# Mutational analysis of a minibinder against an SCP domain-containing protein

The target is an SCP domain-containing protein with the sequence: MVRLVNDARRDHGCGPVTADPQLGAAAYSHAKDMVDHTYFSHTGLDGSSAQTRSEDAGFAGQGGWENIAAGQSDPAAVMDSWMKSPGHRANILNCDLNRLGVGYHPGKVDPAYGGGSWVQDFGTK

The starting minibinder has the sequence: EERLRREIEEYRERNAALVREYLERLREKRGIPERKFRFLMRNFLSHARFAAREARSPEEYRRAFREIALDVLRDFGGDREAFLRYLEENQ

The predicted pose of the binder on its target:
Amino acid sequence: MVRLVNDARRDHGCGPVTADPQLGAAAYSHAKDMVDHTYFSHTGLDGSSAQTRSEDAGFAGQGGWENIAAGQSDPAAVMDSWMKSPGHRANILNCDLNRLGVGYHPGKVDPAYGGGSWVQDFGTK
Amino acid sequence: EERLRREIEEYRERNAALVREYLERLREKRGIPERKFRFLMRNFLSHARFAAREARSPEEYRRAFREIALDVLRDFGGDREAFLRYLEENQ
């Protein structure tokens, strides 16, 4: 995932993002929560946001830029979908961001969706 | 070319203001923390500007803007149809 993101950023003229373990923990927890509780939203059931989840995970910089997806079976498929969506694409290609955490959890967030829950949490520090 | 870019910029400026106004009212109604609102609004404006630079026509931009605006509305828990109606009625 991180390499696919950095390939797209390089082609756009941005510097790379570095994988961040705190953002990764936040992303994974949210991906799992969406599957475990059968919902699909940037807002957690506890009222949390990508920003507050990054803070709770100990990320020292500014977080809160998040992409979510459900149903894709591999990283390339989800990345392709995000790059076709204006808002998701804008997060990936935001040159001011320099950290990324990725989360994946198998299972359905909604009976109408396929398997797999994907979260990208970006930040800057 | 230059005329199309000006049309895109005018659309963005006017409609971003409409989105901000709508979401400010929704924020107060839903009790959304000011810090979360400021971050979501900054993120929305950044996305709208990014899409404007990529758009090749005003029509393409209007579609991208609509998607970006609906994405931020979801974070506020707003009604999609009412929001689109609001934007349409205030053009």

Every structure and every effect on binding described here is a computational prediction rather than a measurement.

## Helix 2 opposite target residues S49 and Q51

The first variant, F39Y+R42K, changes two residues in helix 2 of the binder. F39 rests against the target's Q51, Q62, G64 and W65, while R42 only grazes Q62 and W65. Relative to the running best, here the starting design, the pair leaves the predicted association essentially unaltered. Y39 contacts target S49, Q51 and G64 and hydrogen-bonds to the G64 backbone, whereas K42 finds no lasting partner. Binder N43 also moves its hydrogen bond from target W65 to the G64 backbone. Gains and losses may cancel, and neither mutation is kept.

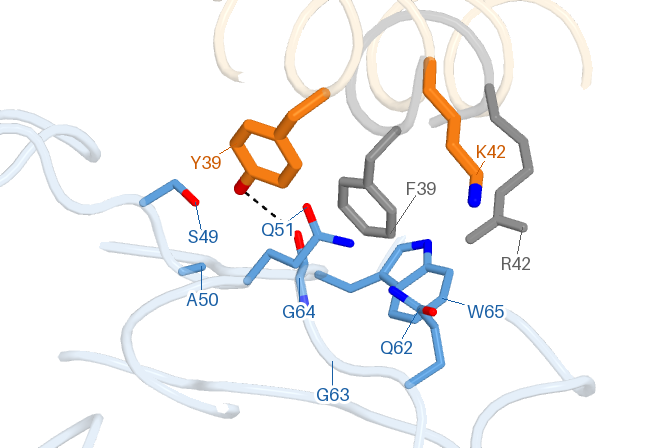
F39Y+R42K near target S49, Q51, Q62, G64 and W65, with old side chains in gray, new ones in orange and target residues in blue. The close-ups each come from a single predicted structure, whose polar contacts are dashed; only those that persist from model to model count as bonds in the text.

F39D replaces the same ring, which lies against target Q51, Q62, G64 and W65, with a short acidic side chain. In terms of predicted binding, it is neither a gain nor a loss. D39 retains only the Q51 contact, while binder N43 gains a hydrogen bond to the target's G64 backbone and binder H47 settles against target N91. The ring thus appears dispensable, although the starting design remains the running best.

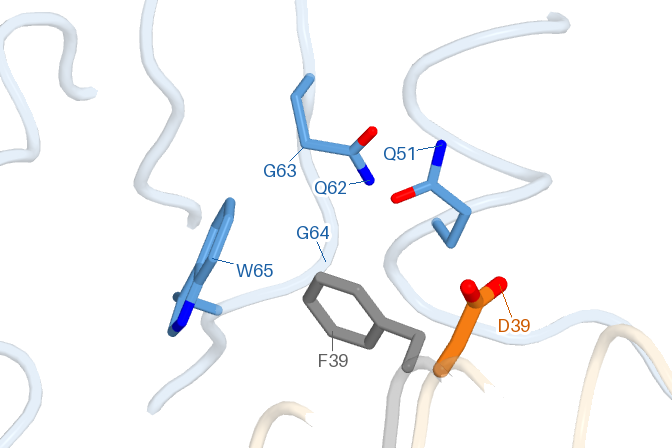
F39D with target Q51, Q62, G64 and W65.

K36L+L40H alters the neighboring turns of helix 2. K36 brushes target T43, G47, S49 and Q51, and L40 has no persistent contact. In the modelled complex, this variant binds more favorably than the running best, and both mutations are carried forward. The new contacts are faint, L36 with target T43 and S49 and H40 with target H42 and T43. They do not readily explain the gain, and neither mutation can be credited alone.

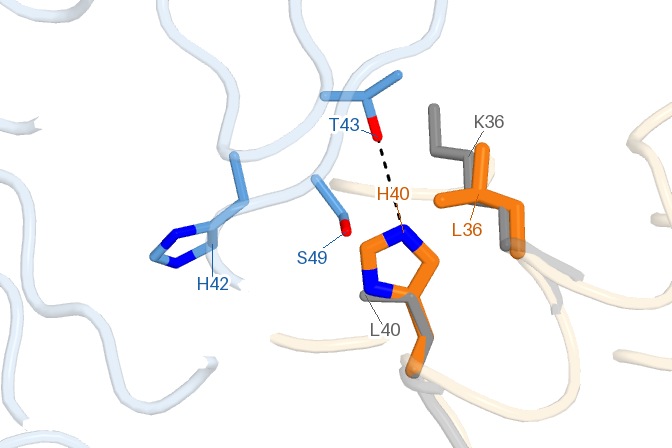
K36L+L40H with target H42, T43 and S49, the previous binder superimposed on the new pose.

## The target's P86–L93 patch and the surface around Q51

F39Y+F50D changes two aromatic residues of helix 2. In the running best, F39 now lies against target S49, Q51 and G64, and F50 sits among target H12, R89, A90 and L93. The pair produces far looser predicted binding and is discarded. The binder can no longer be placed reliably, so its new contacts are unknown. Because Y39 is tolerated in the first variant, the likelier cause is the charge that D50 brings to a largely nonpolar patch, though this variant does not separate the two.

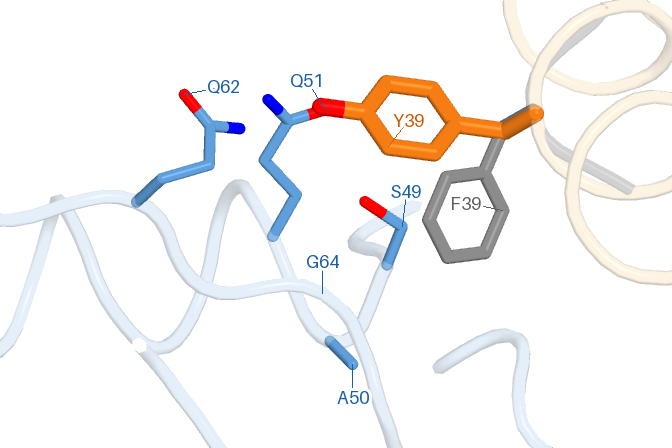
F39Y with target S49, Q51 and G64, the variant superimposed on the earlier design's pose.

I68A shortens a helix 3 residue that leans on target P86. Carrying it, the binder is expected to attach much less firmly, and I68 stays. No trustworthy bound arrangement emerges. Proline presents a nonpolar ring, and alanine is probably too small to cover it, although isoleucine may also support the binder's own fold.

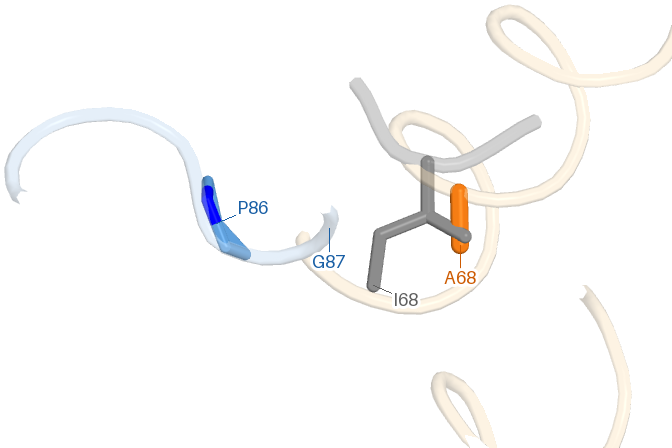
I68A with target P86 and G87.

F39D is now made alongside L36 and H40, removing the ring that contacts target S49, Q51 and G64. Versus the running best, this variant is predicted to be much the stronger binder, and it is adopted. D39 hydrogen-bonds to target S49 and sits against S49 and Q51. Its neighbors engage as well: L36 closes on target S49, H40 presses against target H42, and R42 hydrogen-bonds to target Q51. The short aspartate plausibly lets this stretch of helix seat more closely. Since the same mutation is neutral in the starting design, its benefit depends on one or both of K36L and L40H.

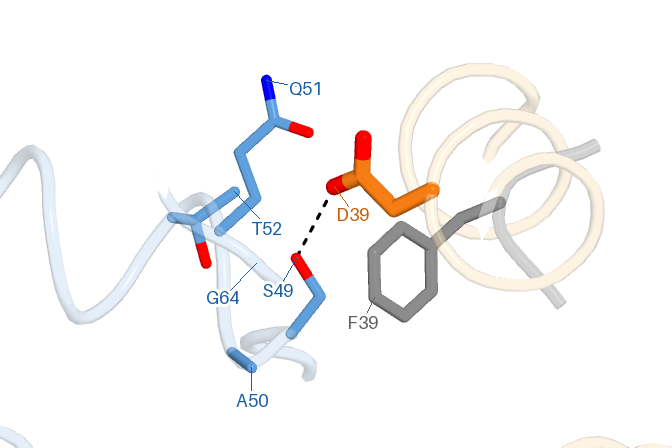
F39D with target S49, Q51, T52 and G64.

D39Q substitutes a longer, neutral amide for the aspartate that bonds to target S49 and touches Q51. Relative to the running best, it greatly weakens the computed association and is dropped. Q39 hydrogen-bonds to both S49 and Q51, but binder H40 loses its contact with target H42 and its hydrogen bond to target T43. An extra local bond apparently cannot compensate for disturbing the adjacent residue, whether length or lost charge is responsible.

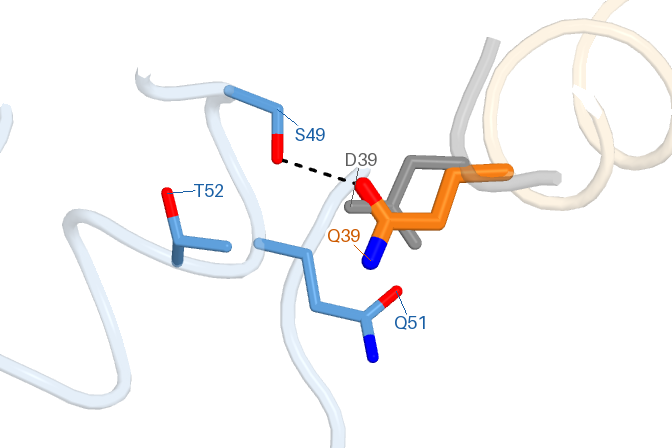
D39Q with target S49, Q51 and T52.

S46Q lengthens a helix 2 residue that only skims target W65 and N94. In terms of predicted binding, it is level with the running best, and S46 is retained. Q46 reaches far enough to hydrogen-bond to W65, but such a bond may do little more than replace bonds to water.

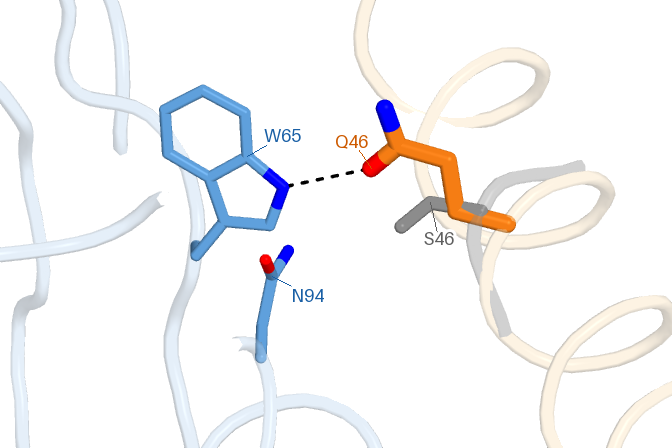
S46Q with target W65 and N94.

D39N keeps the size of the aspartate beside target S49 and Q51 but removes its charge. In the modelled complex, this variant binds far less favorably, so D39 stays. N39 merely grazes target S49, A50, Q51 and G64. Binder H40 no longer rests on target H42, and binder R42 loses its hydrogen bond to Q51. Small size is evidently insufficient. Together with D39Q, this suggests that the carboxylate itself organizes the region, perhaps by accepting a stronger bond from S49 or by attracting the nearby binder arginines.

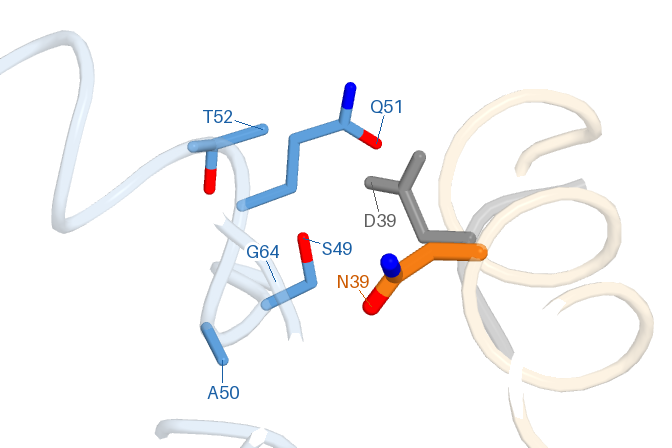
D39N with target S49, A50, Q51 and G64.

F50L puts a smaller hydrophobic residue in place of the ring lodged among target H12, R89, A90 and L93. Compared with the running best, it produces much looser predicted binding and is rejected. The bound position is too uncertain for contacts to be assigned. Hydrophobicity alone seems inadequate here, and the broad, flat ring is probably needed to span the patch.

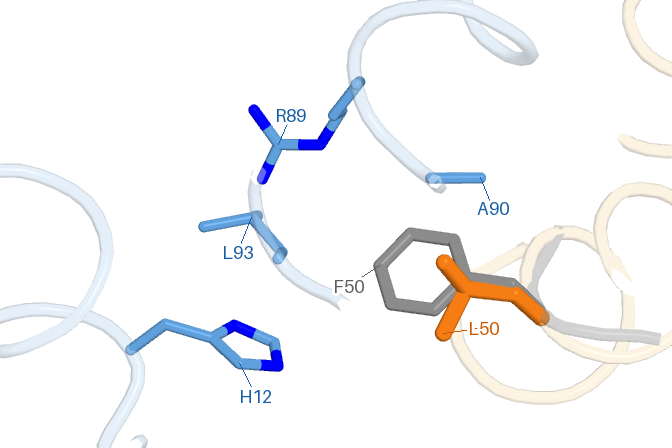
F50L with target H12, R89, A90 and L93, the variant superimposed on the earlier design's pose.

E54L+I68T involves both helices. E54, in helix 2, lies along target R89 and forms a salt bridge with it, while I68, in helix 3, covers target P86. With these mutations, the binder is expected to attach far less firmly, and neither is kept. Again there is no dependable model of the complex. The missing salt bridge or the smaller, more polar residue at 68 could be responsible. I68A supports the second explanation, leaving the importance of E54 unresolved.

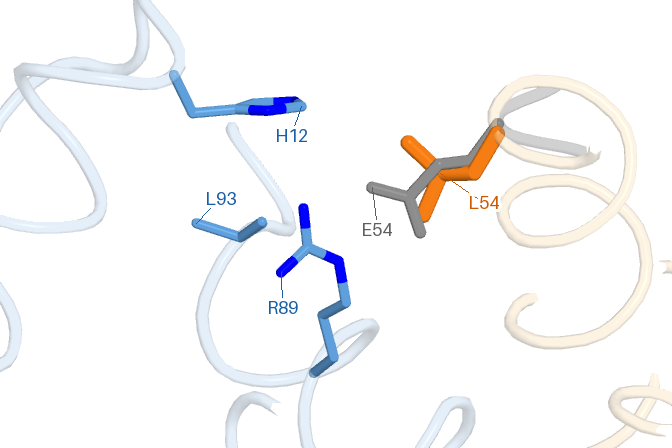
E54L with target H12, R89 and L93, the variant superimposed on the earlier design's pose.

## Helix 2 along the target's H42–S49 loop

N43M replaces a helix 2 asparagine that hydrogen-bonds to the backbone of target G64. Versus the running best, this variant is predicted to be the stronger binder, and it is carried forward. M43 gives up that bond and nestles against target H42, W65 and E66. Elsewhere, binder L36 gains contact with target T43, binder H47 hydrogen-bonds to the target's G87 backbone, and binder D75 bonds to target S41. The flexible, nonpolar methionine likely fills the space between the target's histidine and tryptophan better than asparagine does.

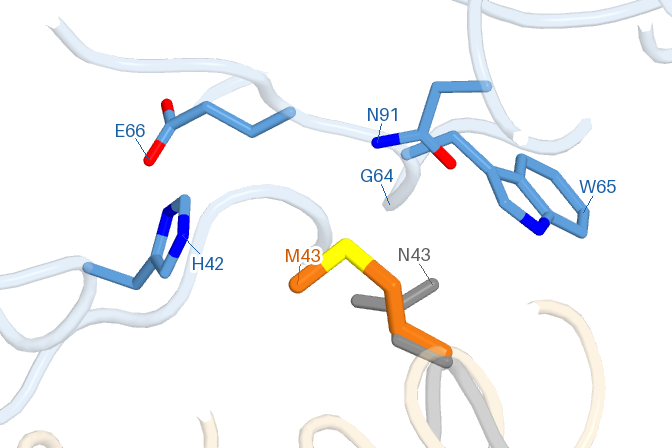
N43M with target H42, G64, W65 and E66.

L36Y introduces an aromatic ring where leucine lies against target T43 and S49. Relative to the running best, it sharply weakens the computed association, and L36 stays. Y36 keeps both contacts and adds a hydrogen bond to T43. However, binder D39 no longer fits closely against S49, and binder H40 loses its hold on target H42 and T43. The bulkier side chain probably props the helix away from the loop.

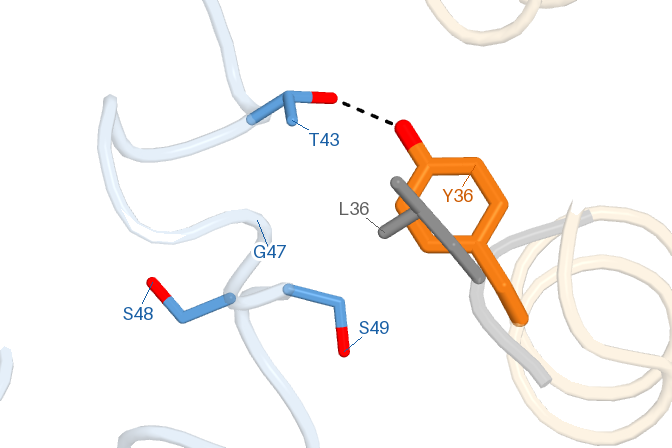
L36Y with target T43, G47, S48 and S49.

R35F+D39N changes the arginine that forms a salt bridge with target E55 and the aspartate that engages target S49 and Q51. In terms of predicted binding, it is a large step backward and is not retained. F35 rests on target T52, and N39 still bonds to S49 and touches Q51. Binder H40 and M43 both lose contact with target H42, however, and M43 also loses target W65. D39N is already damaging alone in an earlier background, so the cost of R35F cannot be judged.

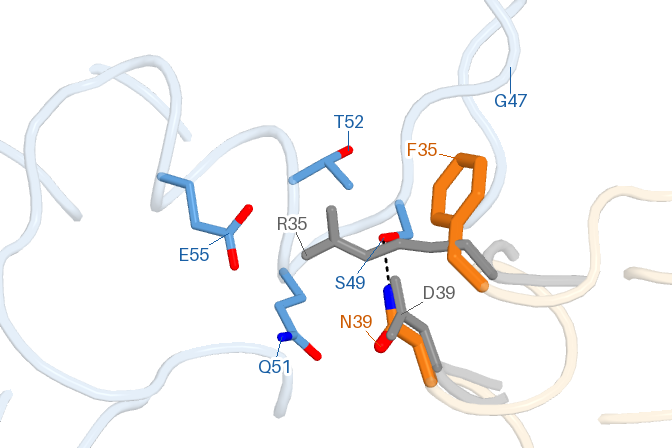
R35F+D39N with target S49, Q51, T52 and E55.

## The rim of the interface and beyond

R74Y alters a helix 3 residue in glancing contact with target F40. In the modelled complex, the variant binds about as favorably as the running best, which is unchanged. Y74 lies against F40 and hydrogen-bonds to its backbone. These contacts bring no evident benefit, possibly because they are peripheral.

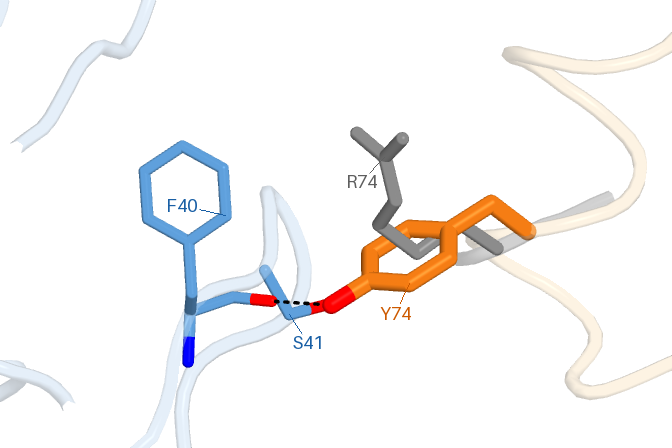
R74Y with target F40 and S41.

E10A removes a charge from helix 1, at a position with no sustained target contact. It produces roughly equivalent predicted binding and is not adopted. A10 is likewise out of contact, which probably accounts for the result.

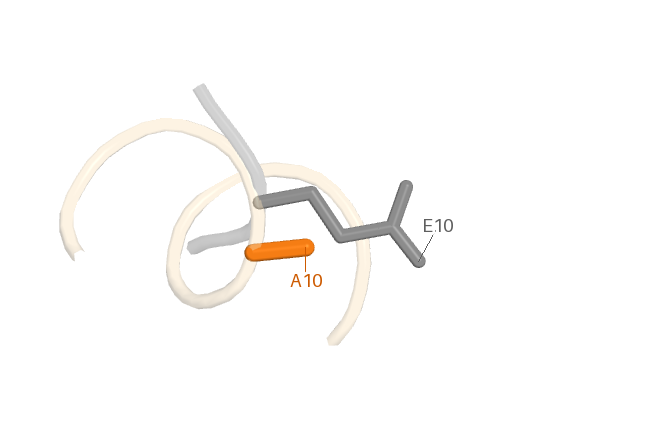
E10A, with no target residue near enough to be drawn.

R80L replaces a helix 4 arginine that has no regular partner on the target. Carrying it, the binder is expected to attach with about equal firmness, and R80 stays. L80 does not engage the target either, consistent with a position outside the interface.

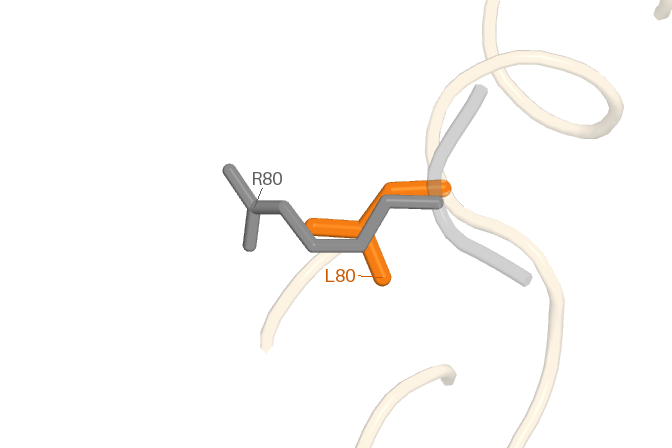
R80L, with no target residue near enough to be drawn.

## The interface as a whole

The best design overall carries K36L+F39D+L40H+N43M and is predicted to bind far better than the starting design. Its sequence is: EERLRREIEEYRERNAALVREYLERLREKRGIPERLFRDHMRMFLSHARFAAREARSPEEYRRAFREIALDVLRDFGGDREAFLRYLEENQ

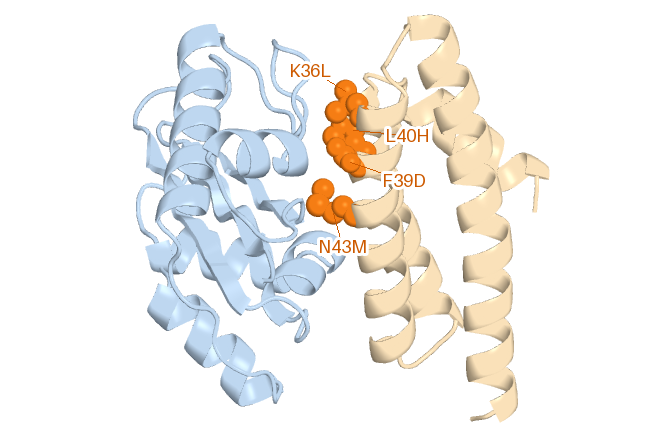
The final complex, with the target in pale blue, the binder in pale orange and the side chains that differ from the start as orange spheres.

The predictions favor a binder that engages two regions of this target. At the P86–L93 patch, they favor an aromatic ring at binder position 50 and a bulky nonpolar residue at 68. Binder H47 bonds to target G87 and N91, and binder E54 pairs with target R89, although neither is tested alone. Along the target's H42–Q51 stretch, they favor aspartate at binder position 39 in company with leucine at 36 and histidine at 40, together with a methionine at 43 that reaches target W65. Binder R35, R42 and D75 supply polar contacts around this group.

The predictions argue against smaller side chains at binder positions 50 and 68, an amide in place of D39, and a residue as bulky as tyrosine at 36. Added hydrogen bonds at 46 or 74 bring no clear computed gain, and those at 36 or 39 do not make up for dislodging binder H40 from target H42. What the predictions reward is a set of side chains that lets neighboring residues seat against the target together.